A binder of the bacterial coenzyme PQQ synthesis protein D (PqqD) faces a chemically mixed surface. Acidic loop residues lie beside exposed strands and a partly hydrophobic helical face, and any polar group buried on binding needs a replacement for the water it loses. The binder here is a nanobody (VHH).

Target sequence: MKILKQLSKRKIVDDVILVPIGDTSLKLKGLITLNETGEFLWDRLPDAKDAAELADALAAEYEVDLKDALADVESFLSGLRELAII

Starting nanobody: EVQLLESGGGEVQPGGSLRLSCAASGFTFSSYGMSWYRQAPGKQREWVSYIEAAGGTAYAESVKGRFTISRDNAKNTLYLQMSSLRAEDTAVYYCAKDPVGFTKHGFEYLEPVWGQGTLVTVKP

Predicted starting complex, target first:
Amino acid sequence: MKILKQLSKRKIVDDVILVPIGDTSLKLKGLITLNETGEFLWDRLPDAKDAAELADALAAEYEVDLKDALADVESFLSGLRELAII
Amino acid sequence: EVQLLESGGGEVQPGGSLRLSCAASGFTFSSYGMSWYRQAPGKQREWVSYIEAAGGTAYAESVKGRFTISRDNAKNTLYLQMSSLRAEDTAVYYCAKDPVGFTKHGFEYLEPVWGQGTLVTVKP
Repeated sequence: MKILKQLSKRKIVDDVILVPIGDTSLKLKGLITLNETGEFLWDRLPDAKDAAELADALAAEYEVDLKDALADVESFLSGLRELAII
Repeated sequence: EVQLLESGGGEVQPGGSLRLSCAASGFTFSSYGMSWYRQAPGKQREWVSYIEAAGGTAYAESVKGRFTISRDNAKNTLYLQMSSLRAEDTAVYYCAKDPVGFTKHGFEYLEPVWGQGTLVTVKP
């Protein structure tokens, strides 16, 4: 999947934040915060074909039920699409 | 209703210091990350600093080493200590309630709630 916006990733203690940079800061009014699962998905997003591929990766990494993994991935992707990041 | 009220802005000489405050109400302050943003006349709003609910911090490169974000959860107050101020720091400074991001229960909308702003002017 193609990332359409310029964002700078920064890891803190508990949170990862995505900071809008360049033209992105004109459209996004604030930060995006990611937990560990969100960071995992974000890092794999460029190389993933679809939600199912991301869900398989998530379920394998964290040994969680695939149905729960798919729900998390769909929520993640839906949010990014609302912001036109993908 | 979430309300954020910035104060502490003013005029200062280059190299000077100011401490900004943001009084927060209408939400559980201690549960959210908080940010400072700024907007110079004719320029786009830019992120300055972020503090996690638990106190971890991050800074824009332009202010790192000069600005310190802090919070007092007992007083529902966010702070920005500014030091070594420069002319390019002249801006209206805004307190912002944490943008909602991806959680264990899904992705939430990311628009921050803003205060009214406080003007910082660094005289040349």

Both chains are numbered sequentially, without an antibody numbering scheme. All structures and binding outcomes here are computed predictions, not measurements.

At the start, the binder's CDR2 lies against target residues R10 to I17, its CDR3 spans target K29 to T33 and the neighbouring helices, and framework residues such as W47 add contacts. Each variant is built on the best design so far, called the template, and is compared with it. Substitutions are carried forward only when the variant ranks higher.

F102L in CDR3 gives a binder predicted to be on par with the template. The phenylalanine rests against target T37, G38, D72 and F76 and pairs its backbone with target T33, whereas leucine contacts target N35. Binder G106 gains a backbone hydrogen bond to that asparagine, which may help offset the losses here and in the framework.

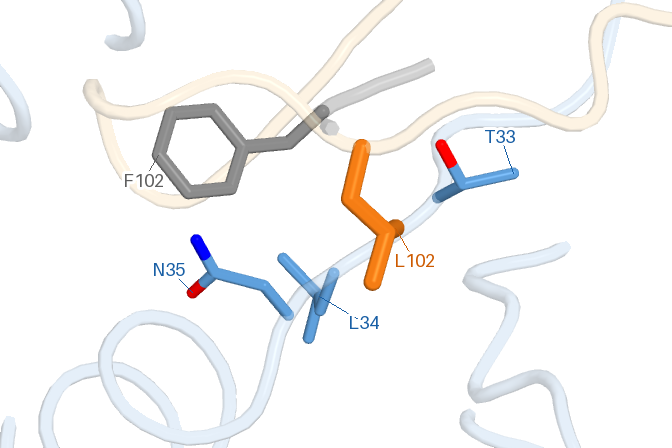
F102L near target T33, L34 and N35, with the old side chain in gray overlaid on the new pose, the new one in orange and target residues in blue. The close-ups each come from a single predicted structure, whose polar contacts are dashed; the text goes by what most predictions agree on, which may be fewer bonds.

In the K104Y variant, predicted recognition of the target is about equal to the template's. The CDR3 lysine only grazes target N35 and D72, while tyrosine lies against target S75 and G79 and hydrogen-bonds to E82. Binder Y37 and Y50 lose contacts, however, so gains and losses may cancel.

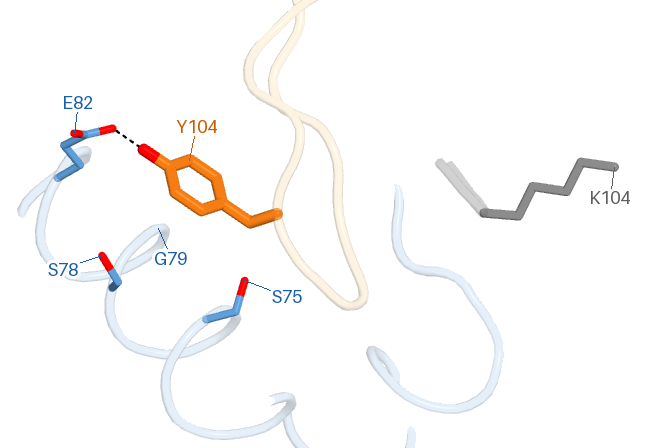
K104Y beside target S75, S78, G79 and E82.

The modelled interaction of E52D/F102N/P112Q loses much strength against the template. These substitutions shorten the side chain that reaches the backbone of target D14 and D15, remove the ring beside target F76, and replace the proline against target K29 and G30. The variant cannot be placed reliably, and no single change can be blamed.

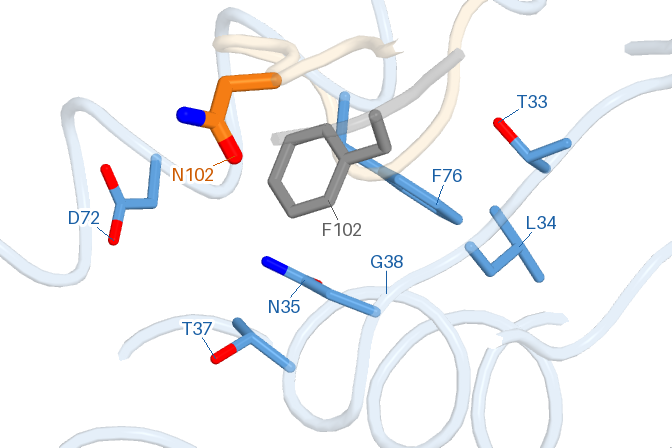
F102N overlaid on the template pose, near target T33, T37, G38, D72 and F76.

G101D/F107I/P112S is expected to yield a looser binder. In the template, the G101 backbone bonds to target T33, F107 sits among target I32, G79, L80 and L83, and P112 meets target K29 and G30. Isoleucine may fill the hydrophobic patch less well, but the new geometry is uncertain and all three changes could contribute.

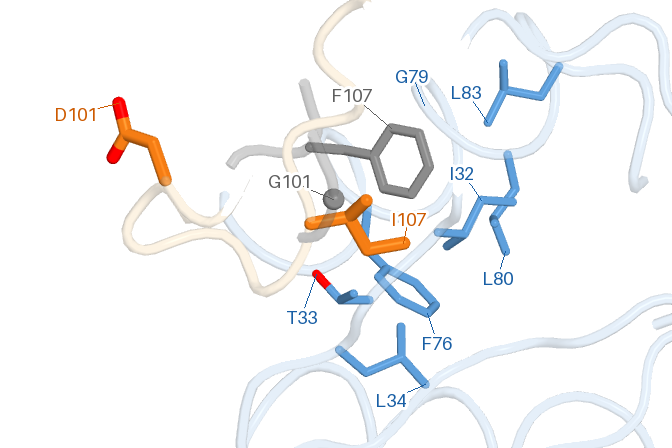
F107I and G101D with target I32, T33, G79, L80 and L83.

E52R/Y59L within CDR2 strongly disfavors predicted binding. Binder E52 lies close to the like charges of target D14 and D15, so arginine might seem a natural fit. Yet the glutamate hydrogen-bonds to their backbone, and an arginine side chain cannot accept such bonds. This explanation is tentative, since no dependable pose emerges and Y59, whose backbone bonds to target R10, also changes.

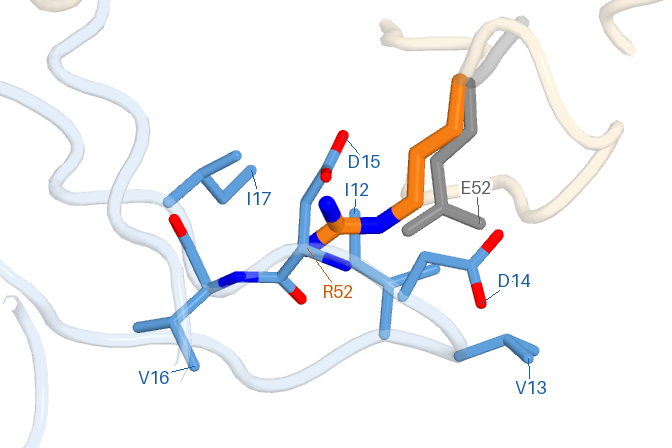
E52R overlaid on the template pose, beside target I12 through I17.

G56Y/G106Q/E111N makes what is predicted to be a far poorer binder. Binder G56 brushes target I12 and V13, G106 brushes target S75, and E111 leans on target K29. Replacing glycines may crowd the interface or strain the loops, although the new contacts cannot be assigned.

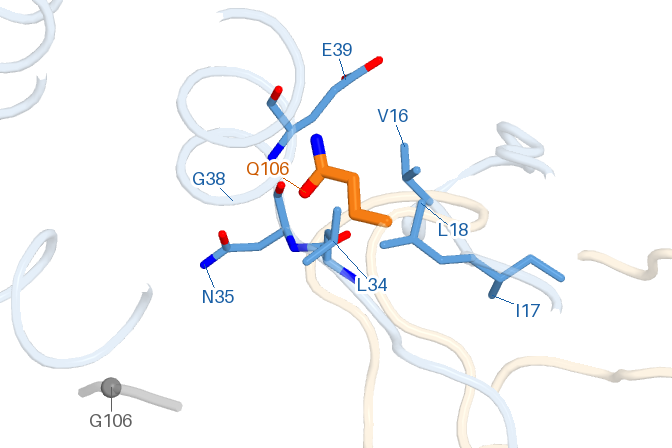
G106Q overlaid on the template pose, with target L34, N35, G38 and E39 among the residues drawn.

In the K104R/E111H variant, computed recognition is far poorer than in the template. Arginine preserves the charge at a lightly engaged position, while histidine removes a negative charge beside target K29. Lost attraction to that lysine is plausible, but there is no trustworthy structure to support it.

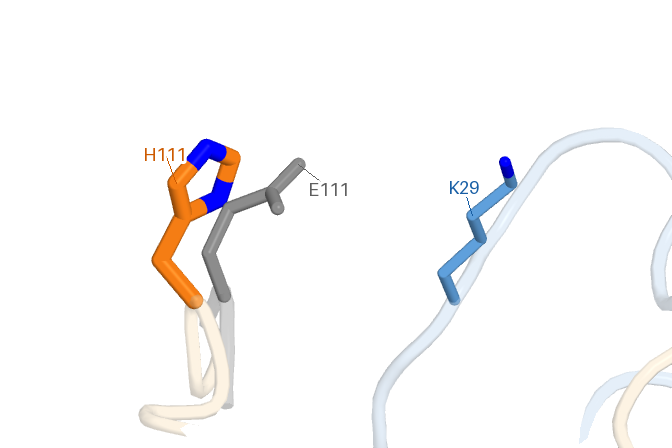
E111H beside target K29.

The interaction made by E52S/G101P roughly keeps the template's predicted strength. Serine retains contact with target D15 but gives up the glutamate's hydrogen bonds, and proline loses the glycine's bond to target T33. CDR3 may compensate, as binder H105 now hydrogen-bonds to target S75, and G106 and E108 pair with the backbone of target N35 and T33.

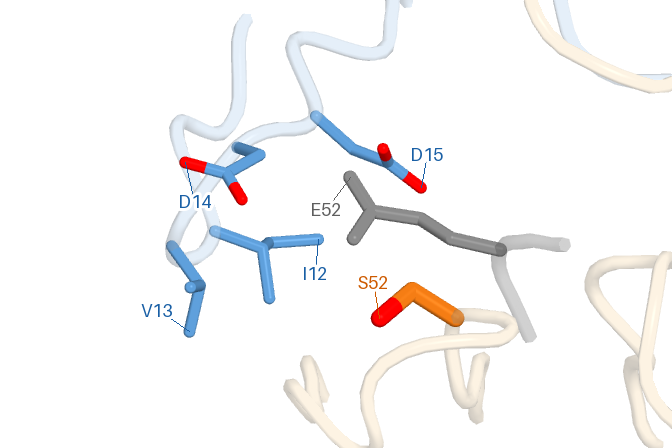
E52S beside target I12, V13, D14 and D15.

A54R, applied to the still unchanged starting design, yields a tighter predicted binder and becomes the template. The CDR2 alanine scarcely reaches target D14, whereas the long, cationic arginine forms a salt bridge with it. CDR3 gains the same hydrogen bonds as in the preceding, neutral variant, so the salt bridge is the likelier source of the improvement.

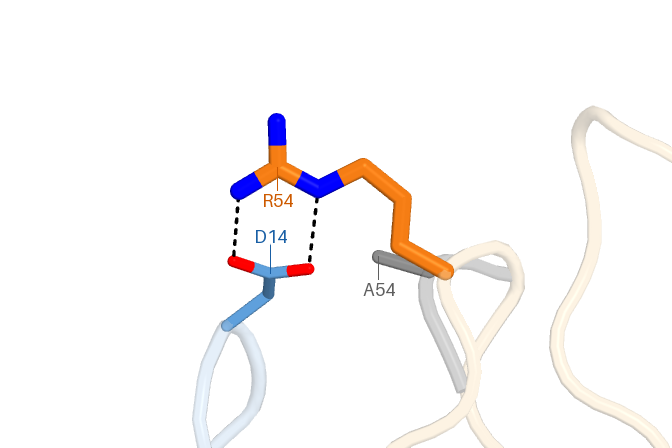
A54R beside target D14, with the old binder overlaid on the new pose.

D98I/E108V within CDR3 favors modelled binding, and both substitutions join R54 in the template. Binder position 98 touches target L31 before and after, but isoleucine offers that leucine a hydrocarbon partner in place of a carboxylate. Valine keeps the backbone bond from position 108 to target T33. Binder Y109 also gains contact with target L31, and Y37 bonds to the backbone of target K29. Better hydrophobic matching is a reasonable inference, though neither substitution is tested alone.

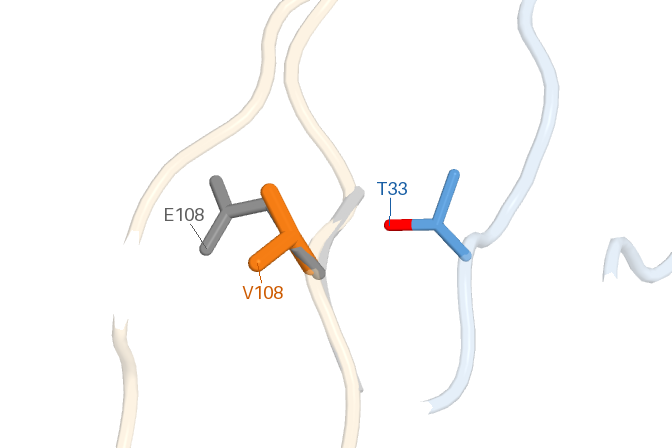
E108V beside target T33.

With R54N, the nanobody is predicted to bind far more poorly than the template. Asparagine still hydrogen-bonds to target D14, but a neutral amide cannot form a salt bridge, which suggests that charge matters here. Binder H105 also loses a bond to the backbone of target S75.

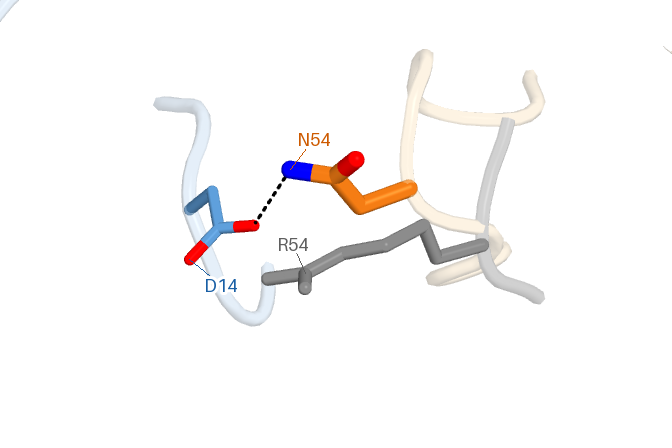
R54N beside target D14.

In the G33A/K104Y/V108E variant, predicted recognition improves, and all three substitutions enter the template. Where lysine only skims target S75, Y104 lies across target G79, E82 and L83 and hydrogen-bonds to E82. The restored E108 keeps the backbone bond to target T33, and position 33 in CDR1 has no persistent target contact as either residue. Binder L110 gains backbone pairing with target L31 and H105 meets target F76, while some other contacts lapse. Because K104Y alone is neutral in the starting design, the gain may depend on its companions or on the newer template.

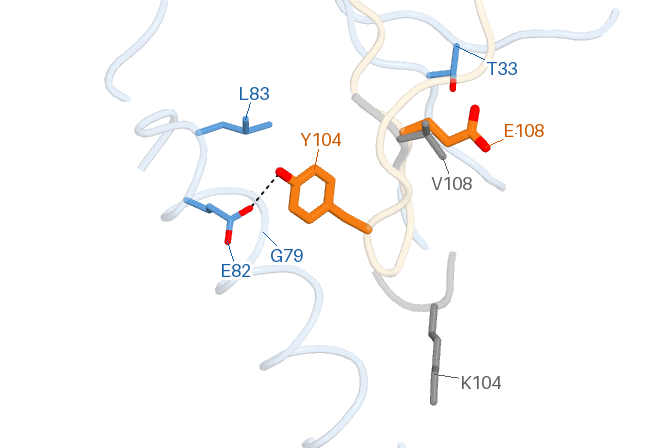
V108E and K104Y with target T33, G79, E82 and L83.

The computed interaction of the R54S variant is much weaker than the template's. Serine, like asparagine, reduces the salt bridge with target D14 to a hydrogen bond. New contacts from framework Q44 to target G22 and S25 apparently cannot make up the difference.

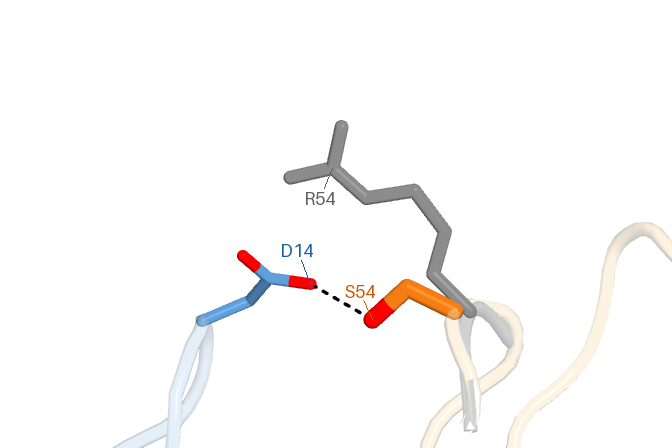
R54S beside target D14.

E52S, applied to this template, yields a far looser predicted binder. Glutamate fits along target I12 to D15 and bonds to the backbone of V13, D14 and D15, whereas serine hardly reaches D15. Binder H105 also loses contact with target F76. The glutamate's bonds seem to outweigh charge repulsion. The earlier tolerance of E52S alongside G101P may reflect compensating CDR3 bonds, most of which this template already has.

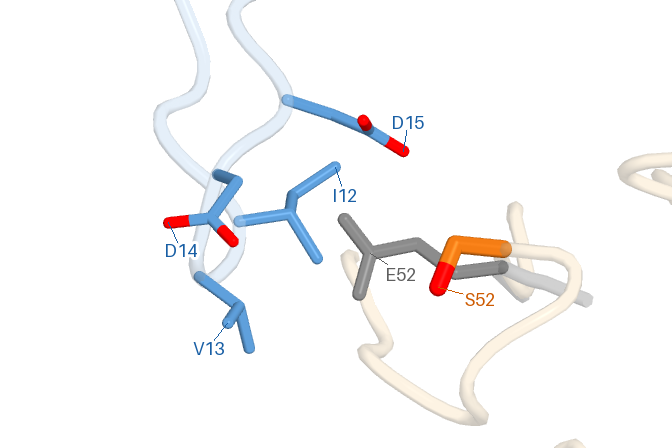
E52S against the target loop from I12 to D15.

Y50H/G106R/F107G is expected to give a far poorer binder. In the template, Y50 covers target I12, I17 and L31 and bonds to D15, G106 pairs with the backbone of target N35, and F107 nestles among target I32, L34, F76, G79, L80 and L83. No reliable pose is obtained, but losing so much aromatic surface is probably costly.

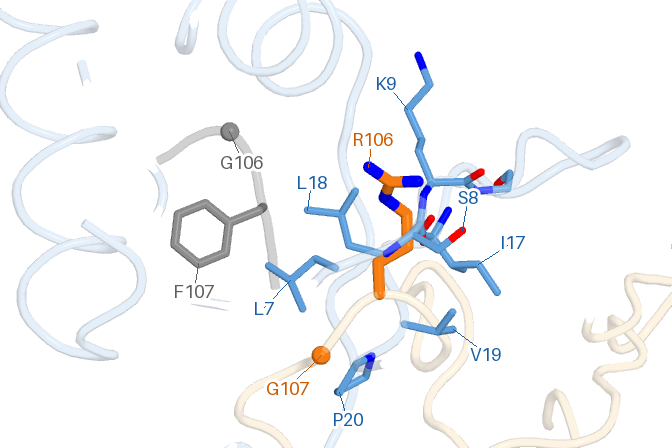
F107G and G106R overlaid on the template pose, with target L7 to R10 and I17 to P20.

In the Y104F/G106Y/E108F variant, modelled recognition is far poorer. Position 104 loses the hydroxyl available to target E82, and bulky rings arrive where the binder backbone pairs with target N35 and T33. They may disrupt that pairing, although the variant's arrangement is unresolved.

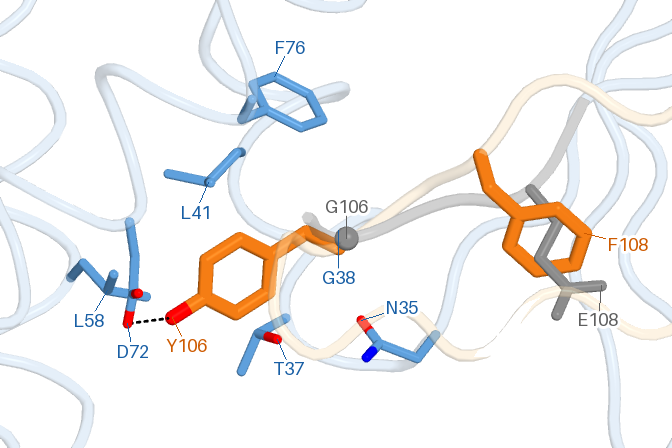
G106Y and E108F with target N35, T37, G38, D72 and F76.

The interaction made by G56F loses much of the template's predicted strength. The CDR2 glycine makes only glancing contact with target I12 and V13, and the variant has no credible pose, so contacts do not explain the loss. The loop may lack room for a ring or need glycine's backbone freedom.

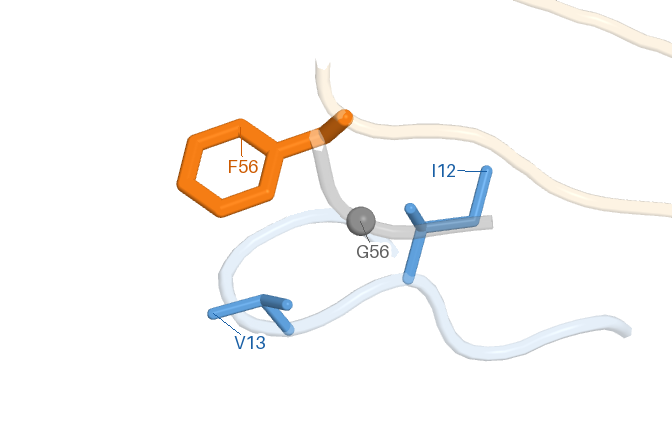
G56F beside target I12 and V13.

R54G within CDR2 strongly disfavors computed binding. Glycine keeps no steady contact with target D14, and binder H105 loses its contact with target F76. As with asparagine and serine, the missing salt bridge is the simplest explanation.

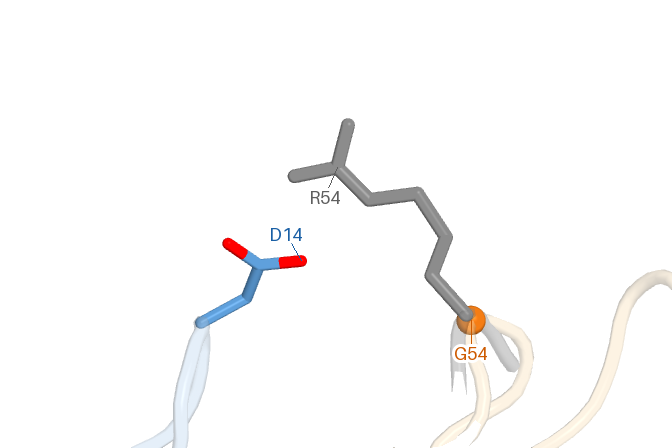
R54G beside target D14.

The best design overall is therefore G33A/A54R/D98I/K104Y, with position 108 back at its original glutamate. It is predicted to bind far better than the start, through a confidently modelled interface.

Final sequence: EVQLLESGGGEVQPGGSLRLSCAASGFTFSSYAMSWYRQAPGKQREWVSYIEARGGTAYAESVKGRFTISRDNAKNTLYLQMSSLRAEDTAVYYCAKIPVGFTYHGFEYLEPVWGQGTLVTVKP

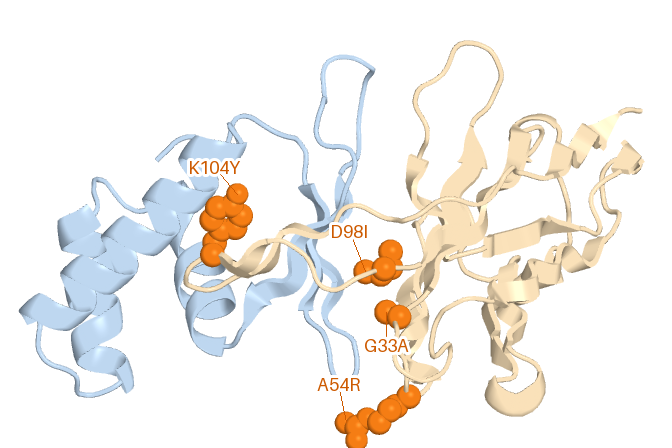
The final complex, with the target in pale blue, the binder in pale orange and side chains that differ from the start as orange spheres.

At the target's acidic loop, the predictions favor arginine at binder position 54 to pair with target D14, and glutamate at 52 to bond to the loop backbone. Single substitutions support both choices. Less directly, they favor aromatic Y50 beside that loop, hydrophobic I98 against target L31, F107 in the patch between strand and helix, and Y104 reaching target E82. Binder G106, E108 and L110 complete the interface through backbone bonds to target N35, T33 and L31.

The changes to avoid are neutral replacements for R54, shortening E52 in the final design, and a bulky ring at G56. Variants that enlarge G106 or replace F107, E111 or P112 also fare poorly in the predictions, though always in combination with other substitutions.